The target is ribosome maturation factor RimM from Bacteroidota.

Target sequence: METIPKTDCQKVGFFRKTHGVHGEVVLEFDEQFEYSVEESDRFFVELDGLLVPFFVEKDGFRFRSSKTAIVKFDWVDDEKYAKRLIGASAYLFHTEIIDEQDENESTFEGLMLIDSKLGEIGVIDHVDDYSGNIVFTVSYRGEELLIPFHEEMLVSYSESEGTLTLNLPDGLIDA

Starting minibinder sequence: SYAEVVERAEEVARNPDSPEAKERVRRIVESLIELGFGYPEALQIVAYVFGLKRLASEVYADQ

In silico complex, binder last:
């Protein structure tokens, strides 16, 4: 019997209950997997000891809270079939797990940091995320600067030009 | 048996555009149901494990 090996997979949550009468289910997941469950177009569901794939419908995933989401799977169109999933564990491949630190590194690392007043500062060499506190490491005038990032500072972002323009607090750079 | 289902699925995969392909997939789905899978589970296996998502969708649409 061809099966998906559990050793290749990480449990990310379980299906808590049905949602409505048209086949939606409530996925309860660990907060550490928030990005992973949102970005995945397919889950493995453990049924009778086997990991069975289920594709998520286009736009079939929406968060309900930081730990729960409503999921609509392809071909699960009524409550009868949705009930078969309840209590079952949900899995993803280990390679599908997205770390928040890796996400921030992927987004910002390598961009040219530009201050709206001072102009070009330098390339973002490293990004740290200390429990939602994002800090850039940037080389400026031969020294490493640690620059806190808050969304309120954001002026613009250009993937094509590789730049991030911020409105930095006065005195941060020239202090 | 599941092994026999896999062999039939591989045969379909070698010529998925044949006029018989959809009916062969329908029979594969029926065989998976006889093995104990639910109908949506069988379609998902055909789509993901056997790589025949288009044909699984066509079988489902005929319901």
């Amino acid at each position: 019997m061809e099966t998906i090996p559990k050793t290749d997979c990480q449990k990310v949550g379980f299906f808590r209950k049905t949602h409505g009468v048209h086949g939606e289910v409530v996925l309860e997941f660990d907060e550490q997997f928030e990005y992973s469950v949102e970005e995945s177009d397919r889950f493995f569901v453990e049924l009778d000891g086997l990991l069975v794939p289920f594709f998520v419908e286009k736009d079939g995933f929406r968060f309900r809270s930081s730990k729960t989401a409503i999921v609509k799977f392809d071909w699960v169109d009524d409550e009868k079939y949705a009930k078969r999933l309840i209590g079952a564990s949900a899995y993803l491949f280990h390679t599908e797990i997205i770390d928040e630190q890796d996400e921030n590194e992927s987004t910002f690392e390598g961009l040219m940091l530009i201050d709206s007043k001072l102009g070009e500062i330098g390339v973002i060499d490293h990004v740290d995320d200390y429990s939602g506190n994002i800090v850039f490491t940037v080389s400026y005038r031969g020294e490493e600067l640690l620059i806190p990032f808050h969304e309120e500072m954001l002026v613009s972002y250009s993937e094509s030009e590789g730049t991030l323009t911020l409105n930095l607090p006065d005195g941060l750079i020239d202090a | 048996s599941y092994a026999e289902v896999v062999e039939r699925a591989e045969e379909v995969a070698r010529n998925p555009d044949s006029p018989e392909a959809k009916e062969r997939v329908r029979r594969i789905v029926e065989s998976l149901i006889e093995l104990g899978f639910g109908y949506p589970e069988a379609l998902q296996i055909v789509a993901y494990v056997f790589g025949l998502k288009r044909l699984a969708s066509e079988v489902y649409a005929d319901q």

Every structure and binding outcome described here comes from computation rather than experiment.

## Step 1: E20->D/E30->R

The binder receives E20->D/E30->R, and the predicted effect is strongly positive. Neither position, 20 in a loop or 30 in helix 2, makes steady contact with the target before or after. Elsewhere, binder E41 gains a hydrogen bond to target Y81 and stops packing against target F54. The pair makes the binder less negative, which may suit an acidic target, but neither substitution can be credited alone. Both are carried forward in what is now the current lead.

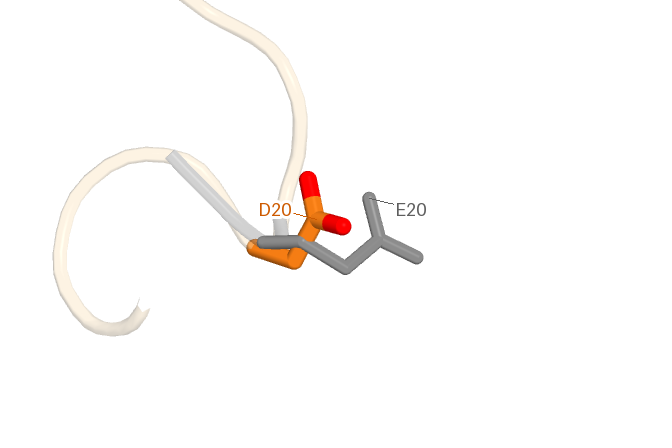
Close-up of E20->D with no target residue near enough to draw; close-ups show the old side chain in gray, the new in orange and target residues in blue. Throughout, dashed lines are the polar contacts of just the one model drawn; the text counts only contacts that most of the models share.

## Step 2: N15->D

For N15->D, the predicted effect is neutral. This binder loop position stays clear of the target as either asparagine or aspartate, so the added negative charge has no steady partner there. The current lead keeps N15.

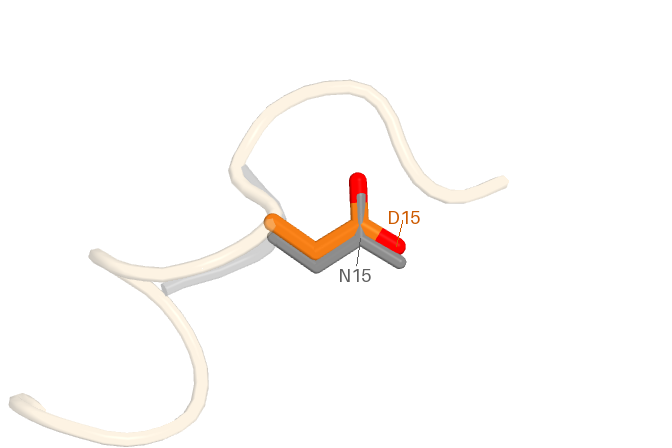
Close-up of N15->D, with no target residue close enough to draw.

## Step 3: A47->F/A56->Y

Combining A47->F/A56->Y has a strongly negative predicted effect. In the current lead, A47 of helix 3 rests against target F55 and W75, and A56 of helix 4 also meets W75. The variant has no reliably modelled binding mode. Alanine's methyl group lets a helix approach an aromatic ring closely, so bulky replacements probably crowd the site, though either could be responsible. Both alanines stay.

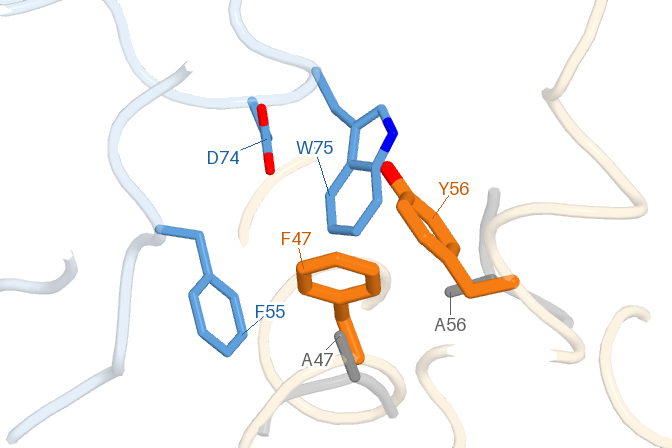
A47->F/A56->Y laid onto the earlier design's pose, beside target F55, D74 and W75.

## Step 4: A47->Y

With A47->Y alone, the predicted effect is strongly negative. The model cannot place this binder confidently, even with A56 intact. The likely reason is that the space beside target F55 and W75 fits a methyl group but not a ring, which would also account for the result with phenylalanine. A47 is retained.

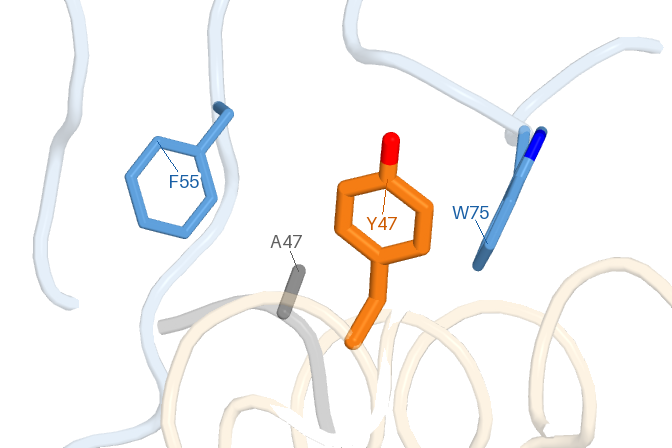
Close-up of A47->Y with target F55 and W75.

## Step 5: E11->A

The substitution E11->A has no appreciable predicted effect. Position 11 in binder helix 1 has no steady target contact in either form. It removes a negative charge without benefit, a caution against reading step 1 as a simple rule about net charge. The current lead is unchanged.

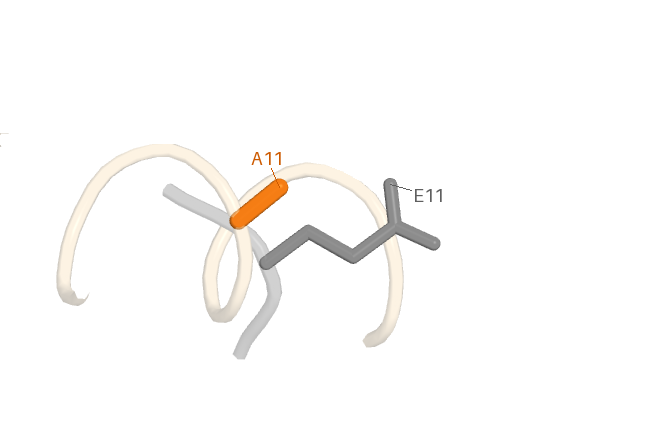
Close-up of E11->A, with no target residue within drawing range.

## Step 6: F37->M/Y48->W

The predicted effect of F37->M/Y48->W is negative. In the current lead, binder loop residue F37 has no steady contact, while Y48 of helix 3 lies against target R42, F44, P53 and F55. Tryptophan keeps those neighbours and also reaches target I4 and F93. Meanwhile, binder M37 meets target M1, and binder I45 packs against target P53.

The wider contact does not explain the decline, and the two substitutions cannot be separated. Touching more of the target need not mean fitting it better. Neither is kept.

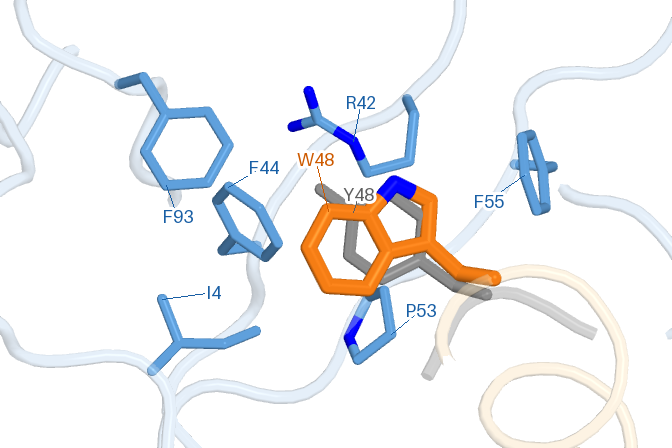
Close-up of Y48->W with target I4, R42, F44, P53, F55 and F93.

## Step 7: E10->K/L43->V

Making E10->K/L43->V gives a strongly negative predicted effect. Binder E10, in helix 1, has no steady target contact, whereas L43 in helix 3 packs against target W75. No dependable arrangement of the complex emerges for the variant. Valine may be too short to reach the tryptophan, although the charge reversal at position 10 could also contribute. The current lead stands.

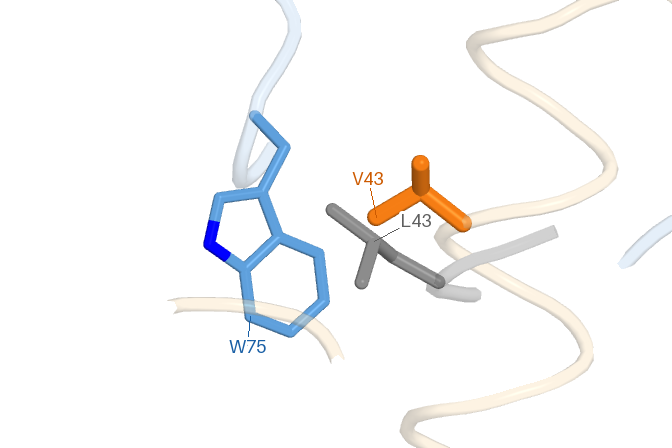
Close-up of L43->V with target W75.

## Step 8: V6->T

For V6->T, the predicted effect is positive. Threonine resembles valine in shape but replaces a methyl group with a hydroxyl, making this spot in binder helix 1 more polar. Neither residue contacts the target steadily, so the contacts leave the gain unexplained. T6 joins D20 and R30 in the current lead.

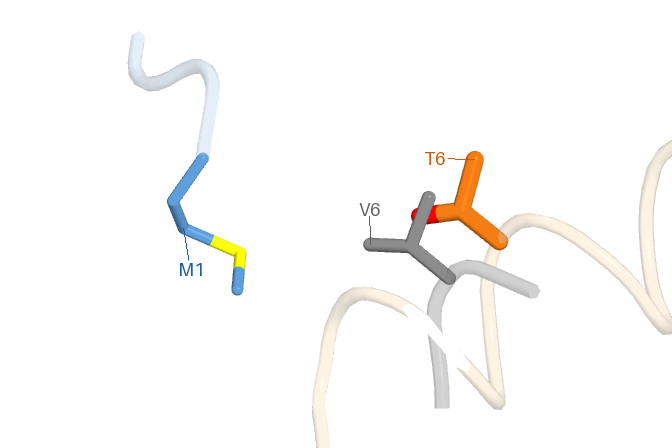
Close-up of V6->T with target M1.

## Step 9: Q44->R/K53->L

Together, Q44->R/K53->L have a strongly negative predicted effect. Binder Q44, in helix 3, packs against target P53, F54 and W75 and hydrogen bonds to the backbone of target F55 and D74. Binder K53, in helix 4, lies against target F55 and forms a salt bridge with D74.

The variant's placement is uncertain. Glutamine's amide can both donate and accept hydrogen bonds, whereas the longer arginine side chain only donates, and leucine cannot form a salt bridge. Either change could be enough, and both are dropped.

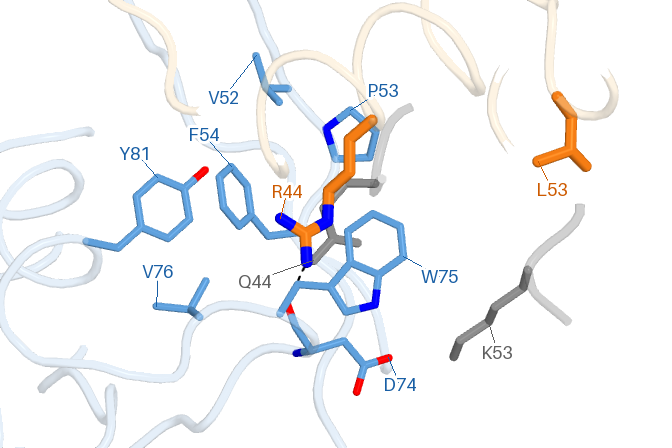
Close-up of Q44->R/K53->L with target V52, P53, F54, D74, W75, V76 and Y81.

## Step 10: Y60->S

The predicted effect of Y60->S is large and negative. From binder helix 4, the tyrosine packs against target W75 and D77 and hydrogen bonds to D77. With serine, the model finds no convincing complex. Serine keeps a hydroxyl but lacks the ring that covers W75 and holds that hydroxyl out toward D77, so both roles are probably lost. Y60 remains.

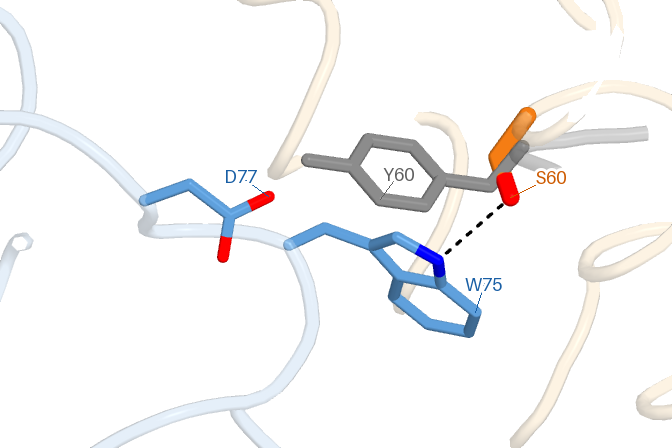
Close-up of Y60->S with target W75 and D77.

## Step 11: K53->G

On its own, K53->G has a strongly negative predicted effect. Glycine offers neither the hydrocarbon stem that lies against target F55 nor the charge that pairs with target D74, and the binding mode becomes unreliable. It may also loosen helix 4. Leucine in step 9 lacked the charge too, so a lost salt bridge is a plausible common cause. The current lead keeps its lysine.

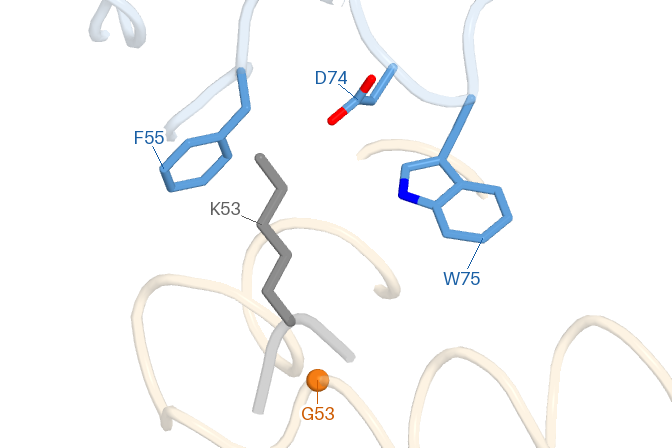
Close-up of K53->G with target F55, D74 and W75.

## Step 12: G38->A

With G38->A, the predicted effect is strongly positive. Glycine, in the binder loop just before helix 3, makes no steady target contact. Alanine's methyl group packs against target Y81, which binder P40 and E41 also touch. It probably fills a small gap beside the ring and may make the loop less flexible as well. A38 is carried into the current lead.

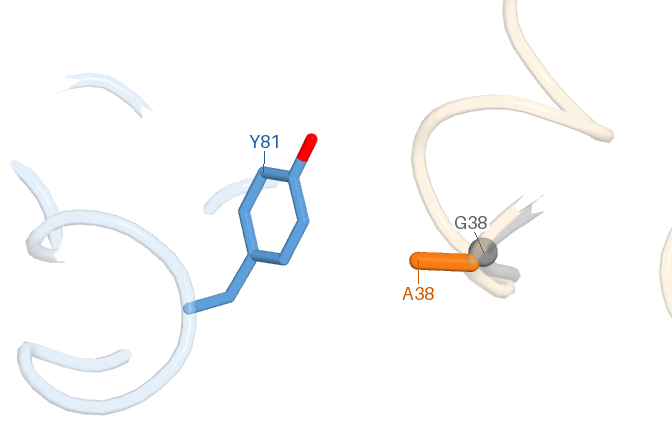
Close-up of G38->A with target Y81.

## Step 13: L43->V/A56->N

The pair L43->V/A56->N has a strongly negative predicted effect. Both original binder residues pack against target W75, and the variant cannot be positioned with confidence. Valine shortens one nonpolar side chain, while asparagine puts a larger, polar group where a methyl sat. L43->V has now appeared in two unfavorable variants, but never alone, so its share remains uncertain. Neither substitution is adopted.

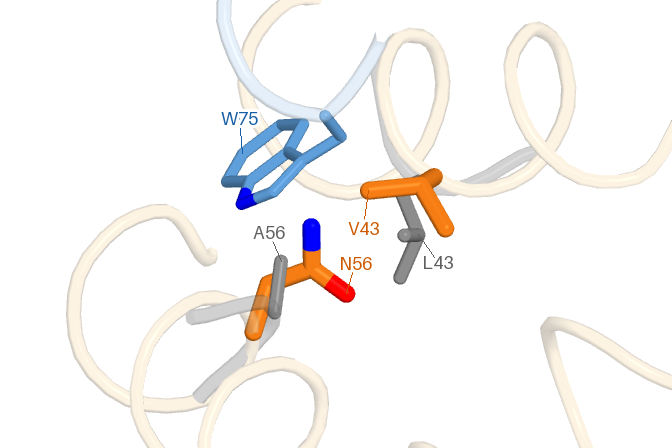
L43->V/A56->N laid onto the earlier design's pose, beside target W75.

## Step 14: P40->V

After P40->V, the predicted effect is essentially neutral. Near the start of binder helix 3, proline packs against target Y81. Valine keeps that contact and adds one with target W75. Either compact nonpolar residue seems adequate here, and the extra contact brings no clear advantage. The current lead keeps P40.

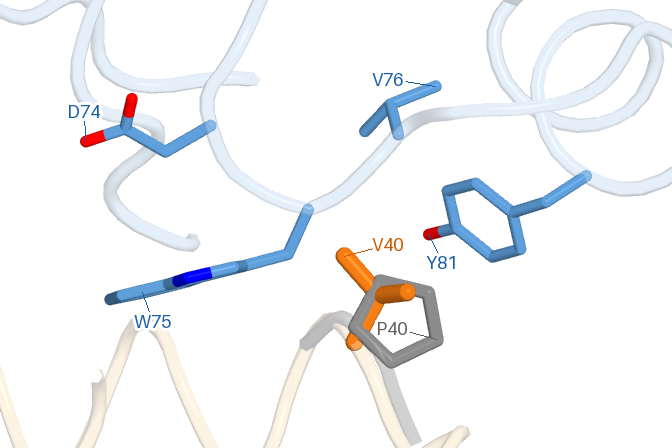
Close-up of P40->V with target D74, W75, V76 and Y81.

## Step 15: E41->D/Q44->E

For E41->D/Q44->E, the predicted effect is strongly negative. Binder E41, in helix 3, packs against target L47, V52 and Y81, hydrogen bonds to Y81 and forms a salt bridge with target R84. The variant yields no trustworthy binding mode.

Aspartate keeps the charge but may fall short of those partners. At position 44, glutamate keeps glutamine's shape but loses its hydrogen bond donor and brings a negative charge near target D74 and the neighbouring backbone. Either could explain the outcome, and both are discarded.

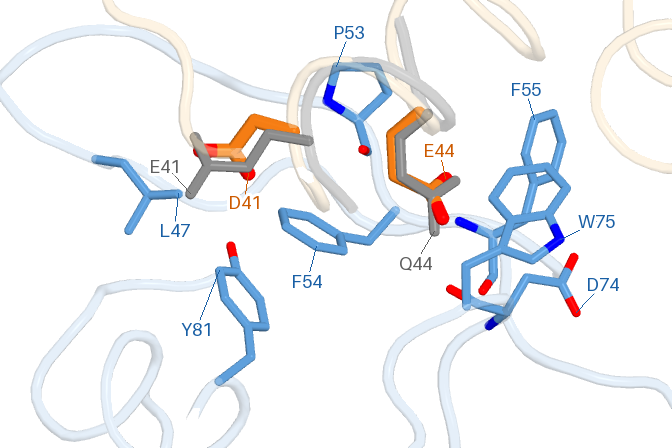
E41->D/Q44->E laid onto the earlier design's pose, with target L47, P53, F54, F55, D74, W75 and Y81.

## Step 16: I45->R

The substitution I45->R has a large negative predicted effect. Isoleucine in binder helix 3 only grazes target P53, yet with arginine the model no longer settles on a complex. A long, charged side chain may be hard to accommodate beside this nonpolar stretch of the target, or it may disturb the binder's own packing. A light contact does not make a position free to vary, and I45 stays.

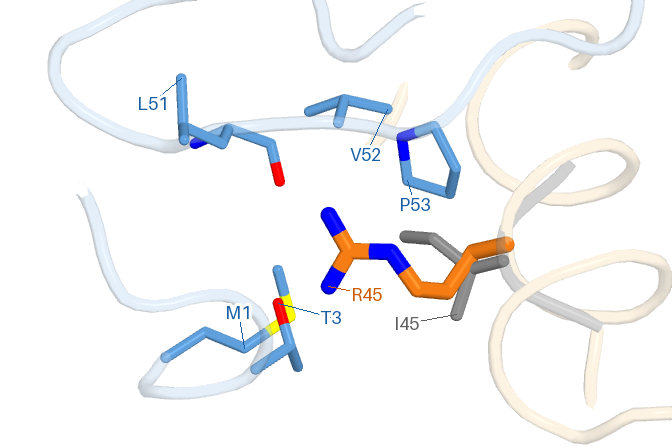
I45->R laid onto the earlier design's pose, with target M1, T3, L51, V52 and P53.

## Step 17: Y2->R/L43->I

With Y2->R/L43->I, the predicted effect is neutral. In binder helix 1, arginine packs against target M1 as tyrosine does and adds a hydrogen bond between their backbones. Binder I43 preserves leucine's contact with target W75. Elsewhere, binder F50 gains contact with M1, and binder K53 meets W75 while A56 loses it.

Isoleucine branches near the backbone just as valine does, so if valine caused the earlier declines, its smaller size is a likelier reason than its branching. The current lead is unchanged.

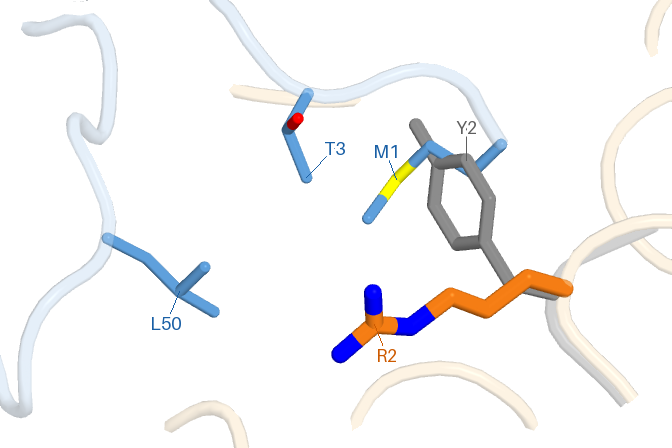
Close-up of Y2->R with target M1, T3 and L50.

## The resulting design

The best design overall is the one from step 12, carrying V6->T/E20->D/E30->R/G38->A. Its interface is modelled with confidence, and its predicted binding is far better than that of the starting design.

Final sequence: SYAEVTERAEEVARNPDSPDAKERVRRIVRSLIELGFAYPEALQIVAYVFGLKRLASEVYADQ

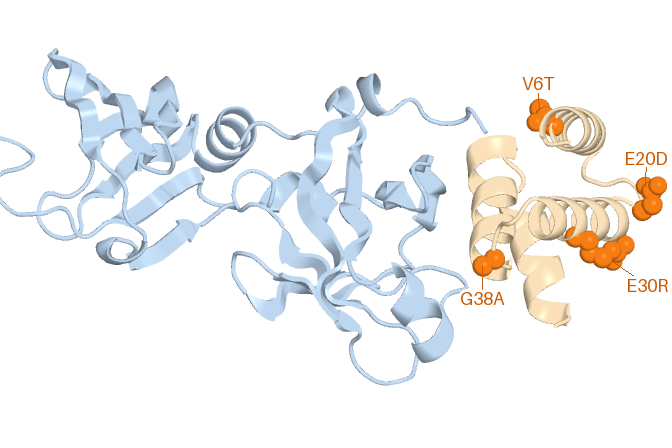
The whole final complex, with the target in pale blue, the binder in pale orange and side chains that differ from the start as orange spheres.

## What the predictions favor for RimM

The predictions favor close nonpolar packing around target W75, F55 and Y81, mainly from binder helices 3 and 4. On the binder, that means alanine at 47 and probably 56, leucine or isoleucine at 43, and tyrosine at 60, which also reaches target D77. Beside target Y81, alanine is preferred to glycine at 38, and proline or valine serves at 40. Binder Y48 covers target R42, F44, P53 and F55.

The favored polar residues match the target in both reach and chemistry: binder K53 for target D74, binder E41 for target Y81 and R84, and binder Q44 for the target backbone at F55 and D74. The evidence for E41 and Q44 comes only from paired substitutions.

The predictions argue against aromatic rings at binder position 47, arginine at 45, and cutting back K53 or Y60. Valine at 43 is suspect, and added contacts alone are no reason to enlarge a side chain. Binder T6 and the D20/R30 pair are favored too, although they make no steady contact with the target and the reason remains unclear.